# Reading a nanobody interface with an EthD domain protein

The starting design is a 121-residue nanobody set against a bacterial EthD domain-containing protein. The effect of each substitution is inferred from a model of the complex, so structures and outcomes alike are computed rather than measured.

Target sequence: MPRFRSFVIACALLATLPATSLAQAPAASTAAAPFVVEYYYKTRWGAFDEFKALFRKNHYPVLMKEQALGRILKVTVDYPVYHGTEDGRWDMRVTITFKDAATAFAPFDNSAILKELYPDKALFDKEEQRRFELLQAHWDLPVKAENLATWK

Starting nanobody: QVQLVESGGGLVQAGGSLRLSCTASGYTFSLYNHAWYRQAPGKERELVAAITKNGAIYYADSVKGRFTISRDNTKNTVSLQMDSLKPEDTAVYYCNAYTDPRYSLRFETFWGQGTQVTVSS

The two are predicted to dock like this:
């Protein structure tokens, strides 16, 4: 009868120690992790098409300038396929992936970008005021994604 | 006239604590985001912590777990509790108020004069 227990004892206690699973070894990255924010827009009744048009005209090009500067890595837009209850309604969600949290939280003076893109400042200001007036509510939610492959 | 006045800086030994306070006037405090920056000699000014008007909080990795930012809209103050201080935390600390032009019609920013924090070994 082989002494099977002797082989298992040496391996089982040493190999199963979860010390490395408790050490969140820092990702020795040369760059901070991207920072993702979901921006929710709830428009007033009948206002969504006008809101979307103003967003495309007066805000989206600014986001593209920020992307060209490397401040923003990705911009996506989602719409609900079906409406929810009025309390839970949102009409457009813009998801922005910033380079890092510092970029997302830091003040950013976009006045040079606005001057380049919108030389008619009075029109831009009027249309941006209108875009905000079309909203019933607006809120933002920073989110953190988890790679589920790590759930072995 | 807008004023941001920092207080609570000084000299402290490594491992010690300081609480910075910034008292604001001349604008509607609750409508602004607030931040603490620091600048060490020969270095660029860096964002240390931020708290938005809606209460979202950011910390730089170098201070996370040691520093705590808070705001009091009734006293028009933003504070930075600094614990477990290290010599590399030595800098001038600046209070900042700012708007996000994605939420407001215009970008605005206001700065305090700064307060010296010195951490000796």
């Amino acid at each position: 009868m082989p002494r099977f227990r002797s082989f298992v004892i040496a391996c089982a206690l040493l190999a199963t120690l979860p010390a490395t699973s408790l050490a969140q070894a820092p990702a020795a990255s040369t760059a901070a992790a991207p920072f993702v924010v979901e921006y929710y827009y709830k428009t007033r009744w009948g206002a969504f098409d006008e809101f979307k048009a103003l967003f495309r005209k007066n805000h989206y090009p600014v986001l593209m300038k920020e992307q060209a500067l490397g401040r923003i890595l990705k911009v996506t837009v989602d719409y609900p396929v079906y409406h929810g209850t009025e309390d839970g309604r949102w009409d457009m969600r813009v998801t922005i992936t910033f380079k890092d949290a510092a970029t997302a939280f830091a003040p950013f003076d976009n006045s040079a970008i606005l001057k380049e893109l919108y030389p008619d400042k009075a029109l831009f200001d009027k249309e941006e005021q209108r875009r905000f007036e079309l909203l019933q509510a607006h809120w933002d939610l920073p989110v953190k994604a988890e790679n589920l492959a790590t759930w072995k | 006239q807008v004023q941001l006045v920092e207080s609570g800086g000084g000299l402290v030994q490594a491992g010690g604590s300081l609480r910075l306070s910034c008292t604001a006037s001349g604008y509607t405090f609750s409508l602004y985001n607030h931040a603490w920056y620091r600048q060490a000699p020969g270095k660029e000014r860096e964002l240390v912590a931020a708290i938005t008007k809606n209460g979202a909080i950011y910390y730089a990795d170098s201070v996370k777990g040691r520093f705590t930012i808070s705001r009091d809209n009734t006293k028009n103050t933003v504070s930075l509790q600094m614990d477990s201080l290290k010599p590399e935390d030595t800098a001038v600390y600046y209070c900042n108020a700012y708007t996000d032009p994605r939420y407001s019609l215009r970008f605005e920013t206001f700065w305090g004069q700064g307060t010296q924090v010195t951490v000796s070994s």

Residues are numbered sequentially along each chain, without an antibody numbering scheme. The binder's CDR2 gathers Ala50, Thr52, Ala56 and Tyr58 around target Phe105. Framework residues Leu47 and Tyr37 meet target Ala106 and Pro107, which begin a loop that CDR3 follows as far as Asn110. CDR3 also reaches a target strand at His138 and Asp140, and a helix at Glu128.

Each variant is built on the working design, the best so far, and compared with it. All substitutions are in the binder.

## CDR3 and its surroundings

Variant 1 is Y98I + Y103H + F107Y. Binder Tyr98 hydrogen-bonds to the backbone of target Phe105 and rests on Pro107. Binder Tyr103 lies against target His138 and hydrogen-bonds to Asp140, while binder Phe107 covers target Pro107, Phe108 and Asp109. The variant comes out behind in the prediction and is dropped. It has no reliable pose, and the loss cannot be assigned to one substitution.

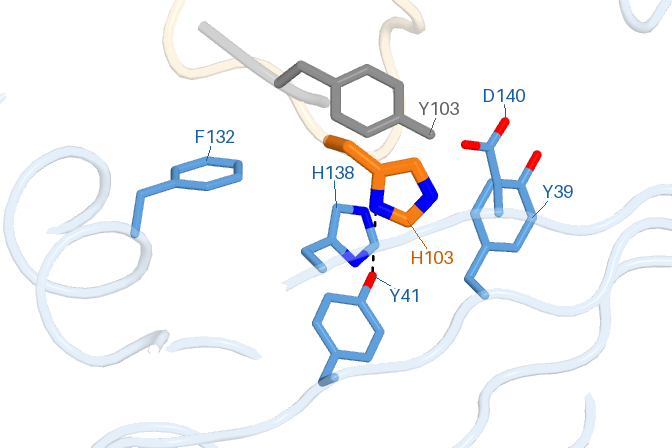
Y103H near target His138 and Asp140, with the old side chain in gray, the new one in orange and target residues in blue. Here and below, any dashes link polar atoms that lie close in one sampled model; the description keeps to bonds found in a majority of the models.

Variant 2 is I57V + Y103N + L105F. Binder Ile57 grazes target Phe105, Tyr103 meets target His138 and Asp140, and Leu105 lies against target Glu128. The prediction puts this variant ahead, and it becomes the working design. Val57 remains peripheral, Asn103 keeps the hydrogen bond to target Asp140, and the new binder Phe105 reaches target Phe132 as well as Glu128. Binder Asn54 also gains a bond to Asp140, and binder Arg102 gains contact with target Leu63 and a salt bridge to Glu66. The smaller residue at 103 may let CDR3 settle closer, though the added aromatic packing could matter as much.

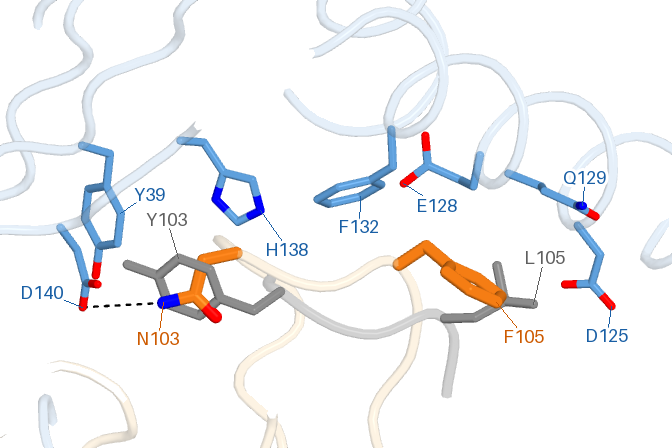
Y103N + L105F beside target Glu128, Phe132, His138 and Asp140.

Variant 3 is Y98R + R102Y + N103A. Binder Tyr98 bonds to the target backbone and Asn103 to target Asp140. Binder Arg102 lies among target Tyr39, His59, Leu63 and Phe98, paired with Glu66 but close to the like-charged Arg71. This variant falls far behind in the prediction, with no dependable placement. Disturbing these polar contacts together is a plausible cause.

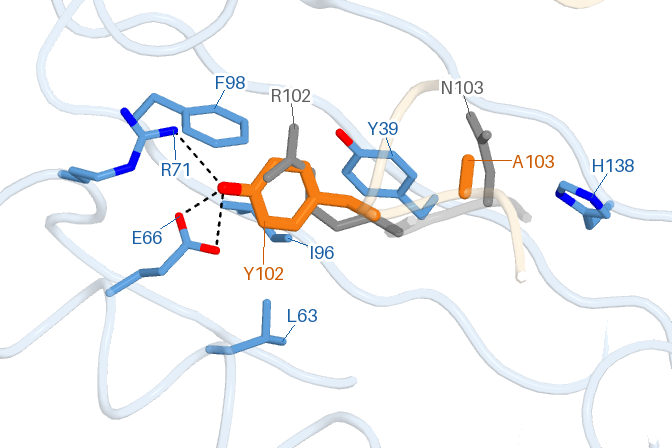
R102Y + N103A near target Tyr39, Leu63, Glu66 and His138.

Variant 4 is N103R + S104A + F105W. Binder Asn103 contacts target His138 and Asp140, Ser104 brushes target Phe132, and binder Phe105 sits on Glu128 and Phe132. In the prediction it trails by a wide margin. No convincing pose emerges, perhaps because arginine and tryptophan together crowd this stretch.

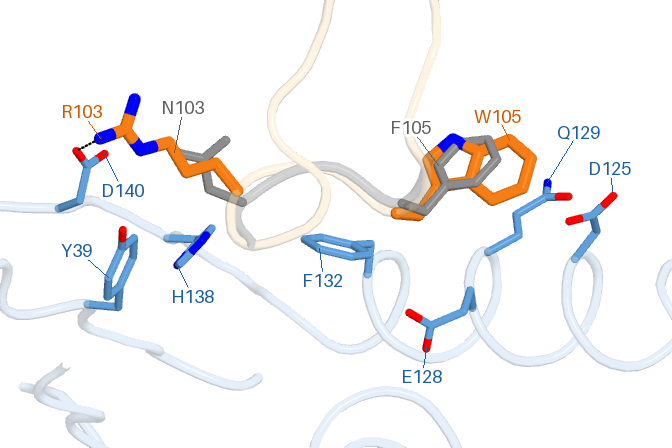
N103R + F105W near target Glu128, Phe132, His138 and Asp140.

## The target loop and the Glu66 patch

Variant 5 is T109E, at a binder threonine with no consistent target contact. It comes out ahead in the prediction, and Glu109 joins the working design. The glutamate only skims target Pro107, so the contacts do not explain the gain.

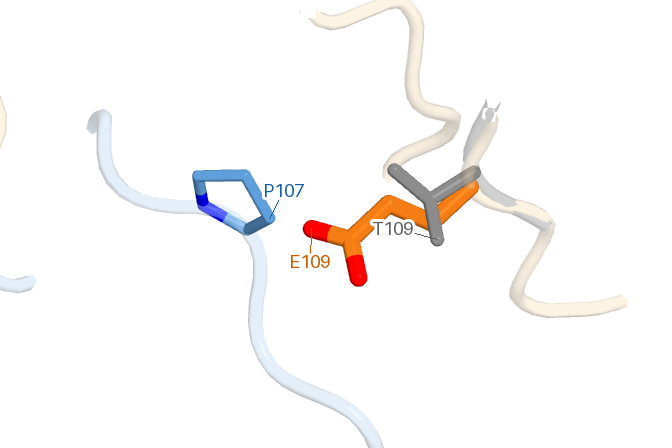
T109E beside target Pro107.

Variant 6 is A56G + Y98K + F107L. Binder Ala56 touches target Phe105, Tyr98 bonds to that residue's backbone, and binder Phe107 covers target Pro107 through Asp109. The prediction leaves it far behind, without a trustworthy pose. Removing both aromatic rings probably weakens the packing along the target loop.

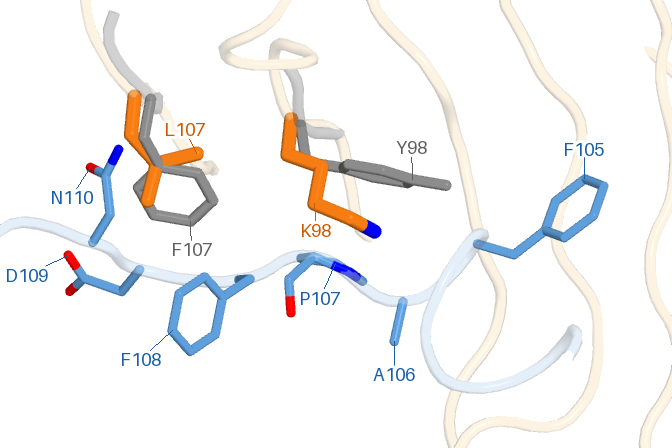
Y98K + F107L, laid onto the earlier design's pose, along target Phe105 through Asn110.

Variant 7 is R102F. Besides its salt bridge to target Glu66, the binder arginine lies against Tyr39, His59, Leu63, Ile96 and Phe98, and makes a backbone hydrogen bond with Tyr41. The variant comes out behind in the prediction. Phe102 retains only target Tyr39, and binder Asn103 loses its bond to target Asp140. Binder Arg106 gains a salt bridge to target Asp125 but also nears Lys121, a like charge. Although much of this patch is hydrophobic, it seems to favor a side chain that can also engage Glu66.

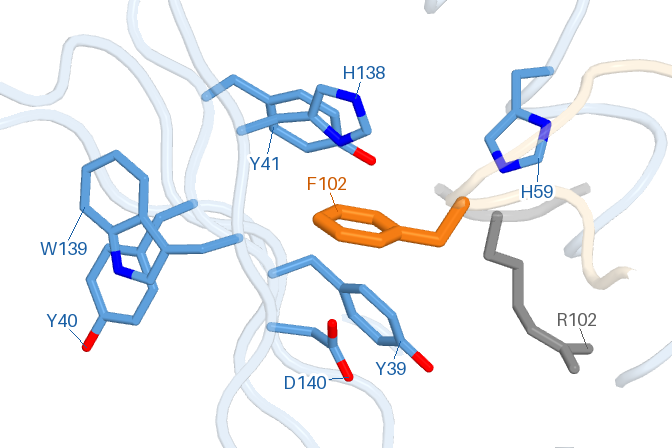
R102F near target Tyr39, Tyr41, His59 and Asp140.

## Around target Phe105, Pro107 and Asp140

Variant 8 is Y58W, where the binder tyrosine covers target Ala101, Ala102 and Phe105. The prediction places it ahead, and the working design takes on Trp58. Tryptophan meets the same residues, while binder Asn103 loses contact with target His138. Alanines leave a low, nonpolar surface on the target helix, which the broader ring probably covers more fully.

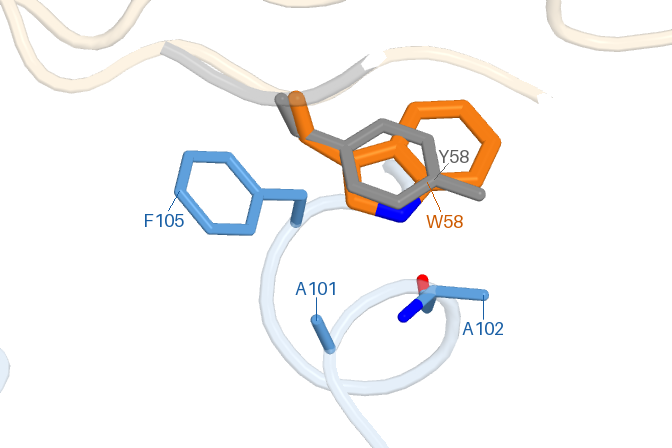
Y58W against target Ala101, Ala102 and Phe105.

Variant 9 is D100N. The binder aspartate sits near target Asp140, a potentially repulsive pairing. The variant ends up behind in the prediction, so Asp100 stays. Asn100 removes the like charge and makes marginal contact with target Tyr39, neither of which explains the loss. The aspartate may help shape CDR3.

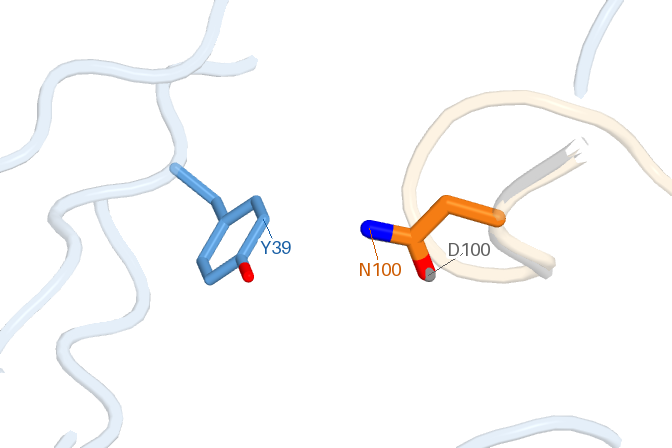
D100N near target Tyr39.

Variant 10 is F107W, at the binder ring spanning target Pro107, Phe108 and Asp109. It lands far behind in the prediction. Trp107 touches the same residues, but binder Ala50 loses contact with target Phe105. The larger ring may alter how the binder seats, although this small change in contacts hardly accounts for so large a loss.

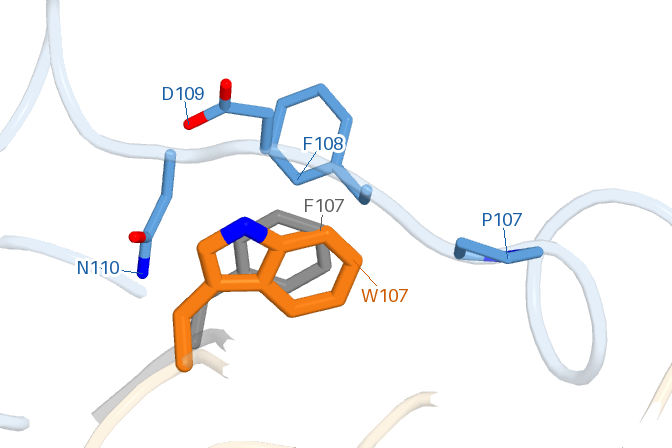
F107W against target Pro107, Phe108, Asp109 and Asn110.

Variant 11 is V57P + Y98H + N103K. Binder Val57 grazes target Phe105, Tyr98 bonds to its backbone, and Asn103 bonds to target Asp140. The prediction has this variant well behind. The binder shifts, and its Ala56 leaves target Phe105. Pro57 stays peripheral, and His98 still touches target Pro107 but lacks the backbone bond. Lys103 meets target His138 and forms a salt bridge to Asp140, which apparently cannot offset the other changes.

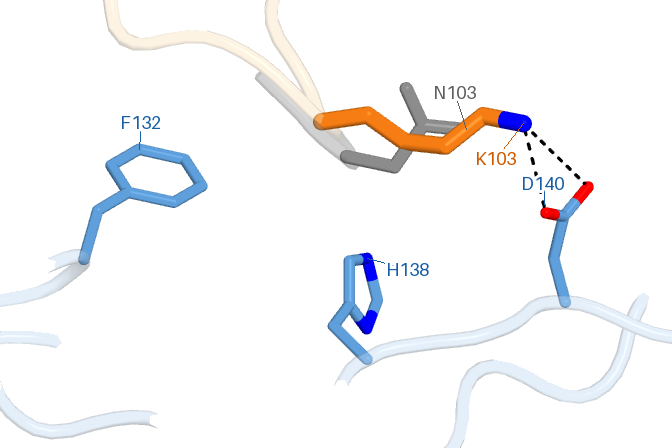
N103K near target Phe132, His138 and Asp140.

Variant 12 is W58L, replacing the binder ring over target Ala101, Ala102 and Phe105. It comes out behind in the prediction, and Trp58 is retained. The pose moves, with Leu58 trading target Ala101 for Ala106 and binder Ala50 leaving target Phe105. CDR3 picks up contacts, including a hydrogen bond from Arg102 to the backbone of target Ala104. With tryptophan ahead of both tyrosine and leucine, position 58 appears to reward a broad, flat side chain.

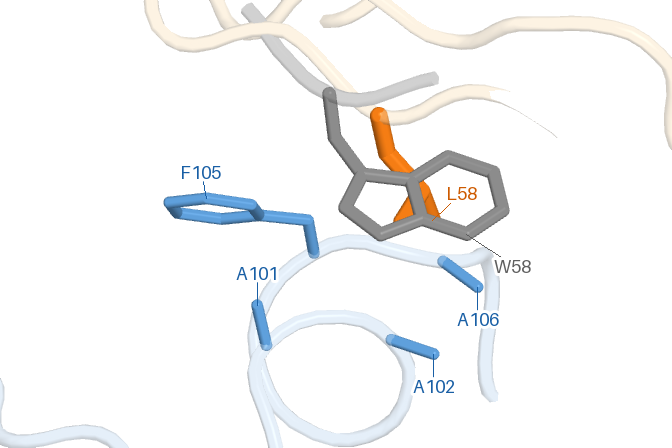
W58L beside target Ala101, Ala102, Phe105 and Ala106.

## The aromatic contacts of CDR2 and CDR3

Variant 13 is Y98F + N103R + F107Y. Binder Tyr98 and Phe107 both rest on target Pro107, with Tyr98 bonded to the target backbone, and binder Asn103 bonds to target Asp140. The variant drops far behind in the prediction and finds no reliable pose. Phe98 lacks the hydroxyl needed for the backbone bond, but the other substitutions prevent a clean test of that group.

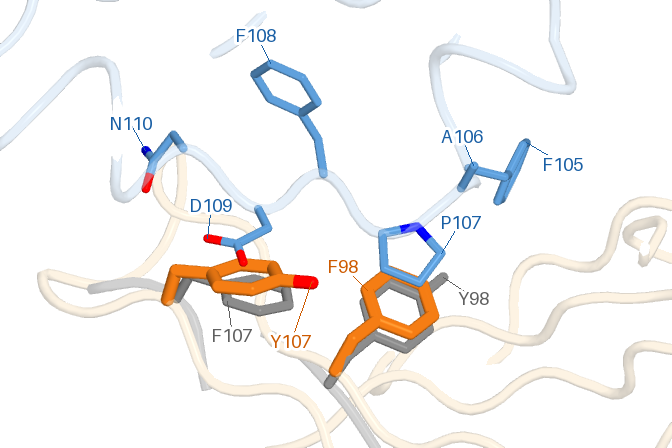
Y98F + F107Y along target Phe105 through Asn110.

Variant 14 is Y98L + S104Y + F105N. Binder Tyr98 holds the target loop, Ser104 brushes target Phe132, and binder Phe105 now lies against target Glu128, Gln129 and Phe132. It too is far behind in the prediction, with its placement uncertain. Losing aromatic packing on both the loop and the helix could be responsible.

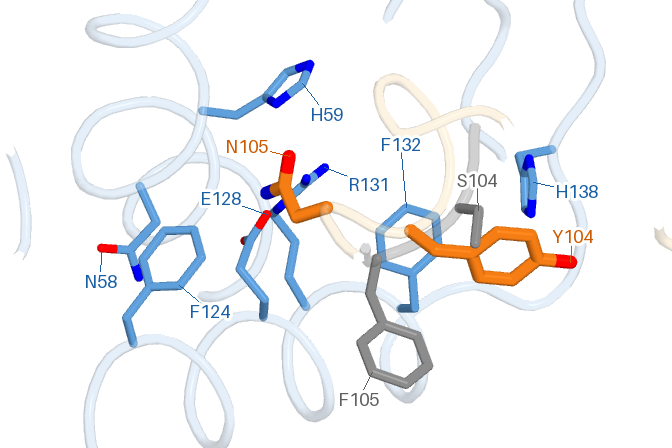
S104Y + F105N, laid onto the earlier design's pose, near target Glu128, Arg131 and Phe132.

Variant 15 is A56W, at a small binder residue touching target Phe105. The prediction puts it behind. Trp56 keeps that contact and reaches target Pro142, and binder Tyr98 adds target Ala106. However, binder Ala50 loses target Phe105, and binder Phe105 loses target Gln129. The added bulk seems to disturb the surrounding fit.

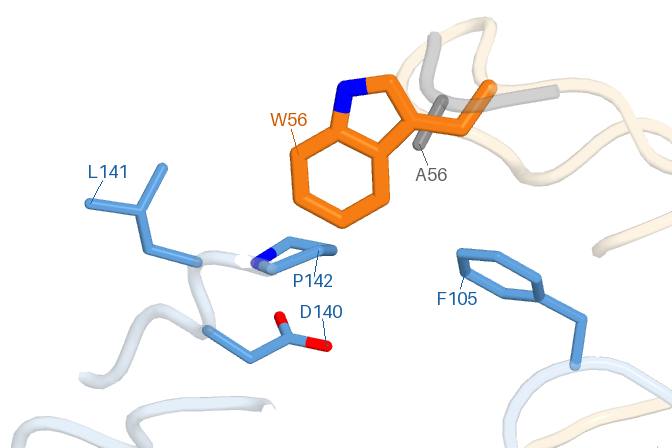
A56W near target Phe105, Leu141 and Pro142.

Variant 16 is Y98L alone, replacing the binder tyrosine that bonds to the backbone of target Phe105 and rests on Pro107. It comes out far behind in the prediction, with no dependable pose. This substitution is therefore enough to cause a large loss. Leucine offers neither a flat ring for the proline nor a hydroxyl for the backbone, and both may matter.

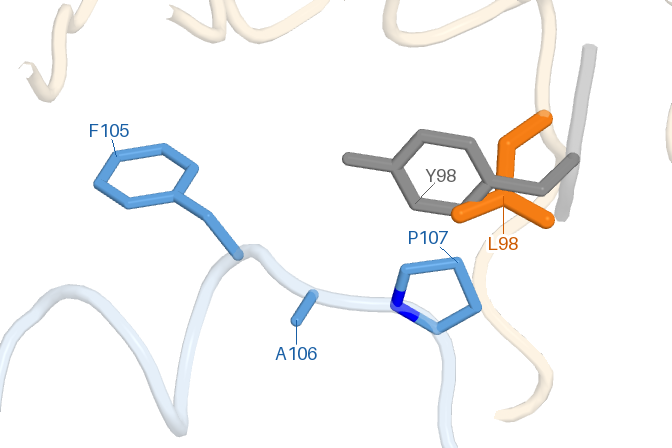
Y98L beside target Phe105, Ala106 and Pro107.

Variant 17 is N54R + V57M + F107Y. Binder Asn54 bonds to target Asp140, Val57 grazes target Phe105, and binder Phe107 covers target Pro107 through Asp109. This combination trails in the prediction. Arg54 makes only slight contact with Asp140 despite its opposite charge, and Met57 remains peripheral. Tyr107 keeps target Phe108 and Asp109 but loses Pro107, which may contribute to the loss.

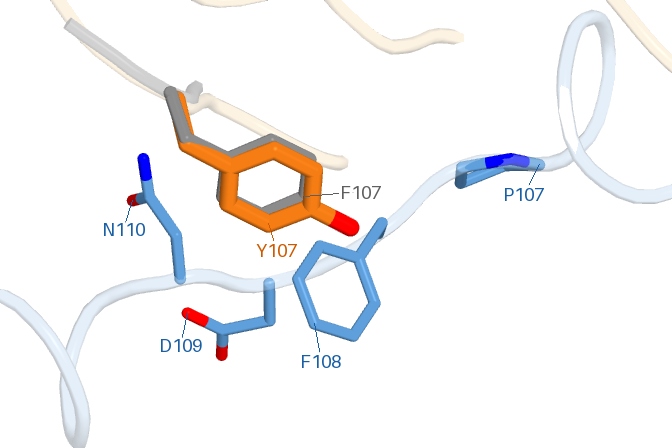
F107Y beside target Pro107, Phe108, Asp109 and Asn110.

Variant 18 is T52M + N54H + R102H. Binder Thr52 touches target Phe105, Asn54 bonds to target Asp140, and Arg102 pairs with target Glu66 while lying near Arg71. The variant comes out ahead in the prediction and becomes the working design. Met52 stays on target Phe105, His54 only brushes Asp140, and binder Ala50 and Phe105 lose target Phe105 and Gln129, respectively. His102 lies against target Tyr39 and Phe98 and hydrogen-bonds to Glu66. It may keep the useful polar contact while easing repulsion from Arg71, though methionine's larger nonpolar surface could also supply the gain.

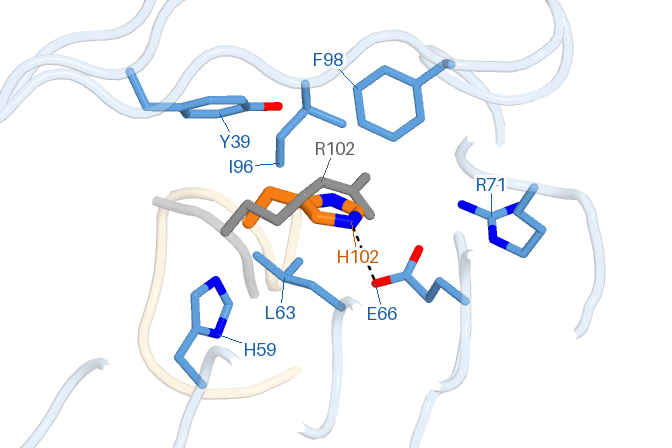
R102H among target Tyr39, Glu66, Arg71 and Phe98.

## What the target favors

Variant 18 is the best design overall, with a confidently modelled interface and a large predicted lead over the start. It carries T52M + N54H + I57V + Y58W + R102H + Y103N + L105F + T109E.

Final nanobody: QVQLVESGGGLVQAGGSLRLSCTASGYTFSLYNHAWYRQAPGKERELVAAIMKHGAVWYADSVKGRFTISRDNTKNTVSLQMDSLKPEDTAVYYCNAYTDPHNSFRFEEFWGQGTQVTVSS

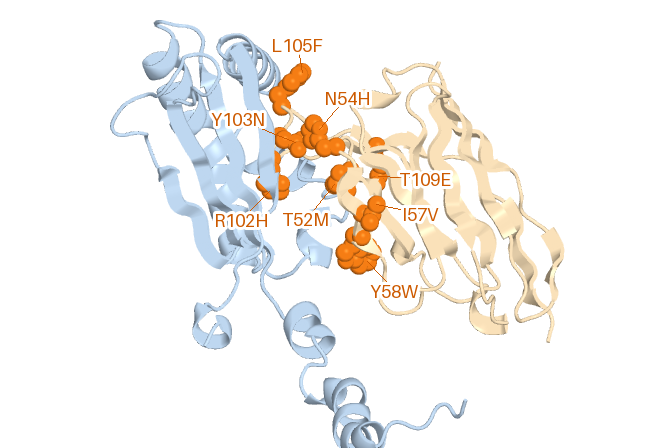
The final complex, with the target in pale blue, the binder in pale orange and the side chains that differ from the start as orange spheres.

The predictions favor a binder that closely covers the target from Ala101 through Asn110. Binder Tyr98 supplies a ring and a backbone hydrogen bond, and every variant replacing it falls behind. Phenylalanine suits binder position 107, tryptophan suits 58, and the small alanine suits 56. Binder Tyr37, Leu47 and Pro101 complete this surface, though they are never varied.

Beside it, the predictions favor a polar residue at binder position 102 that can reach target Glu66, asparagine at 103 for target Asp140, and phenylalanine at 105 for target Glu128 and Phe132. His102, Asn103 and Phe105, like Met52, enter only in combinations, so their individual value is less certain. Asp100 and Glu109 are each preferred for reasons the contacts do not reveal.

The predictions argue against replacing Tyr98, placing tryptophan at 56 or 107, shrinking 58 to leucine, or putting phenylalanine at 102. Nor do they support adding positive charge simply because target Asp140 is nearby, since every combination introducing arginine or lysine at binder position 54 or 103 comes out behind.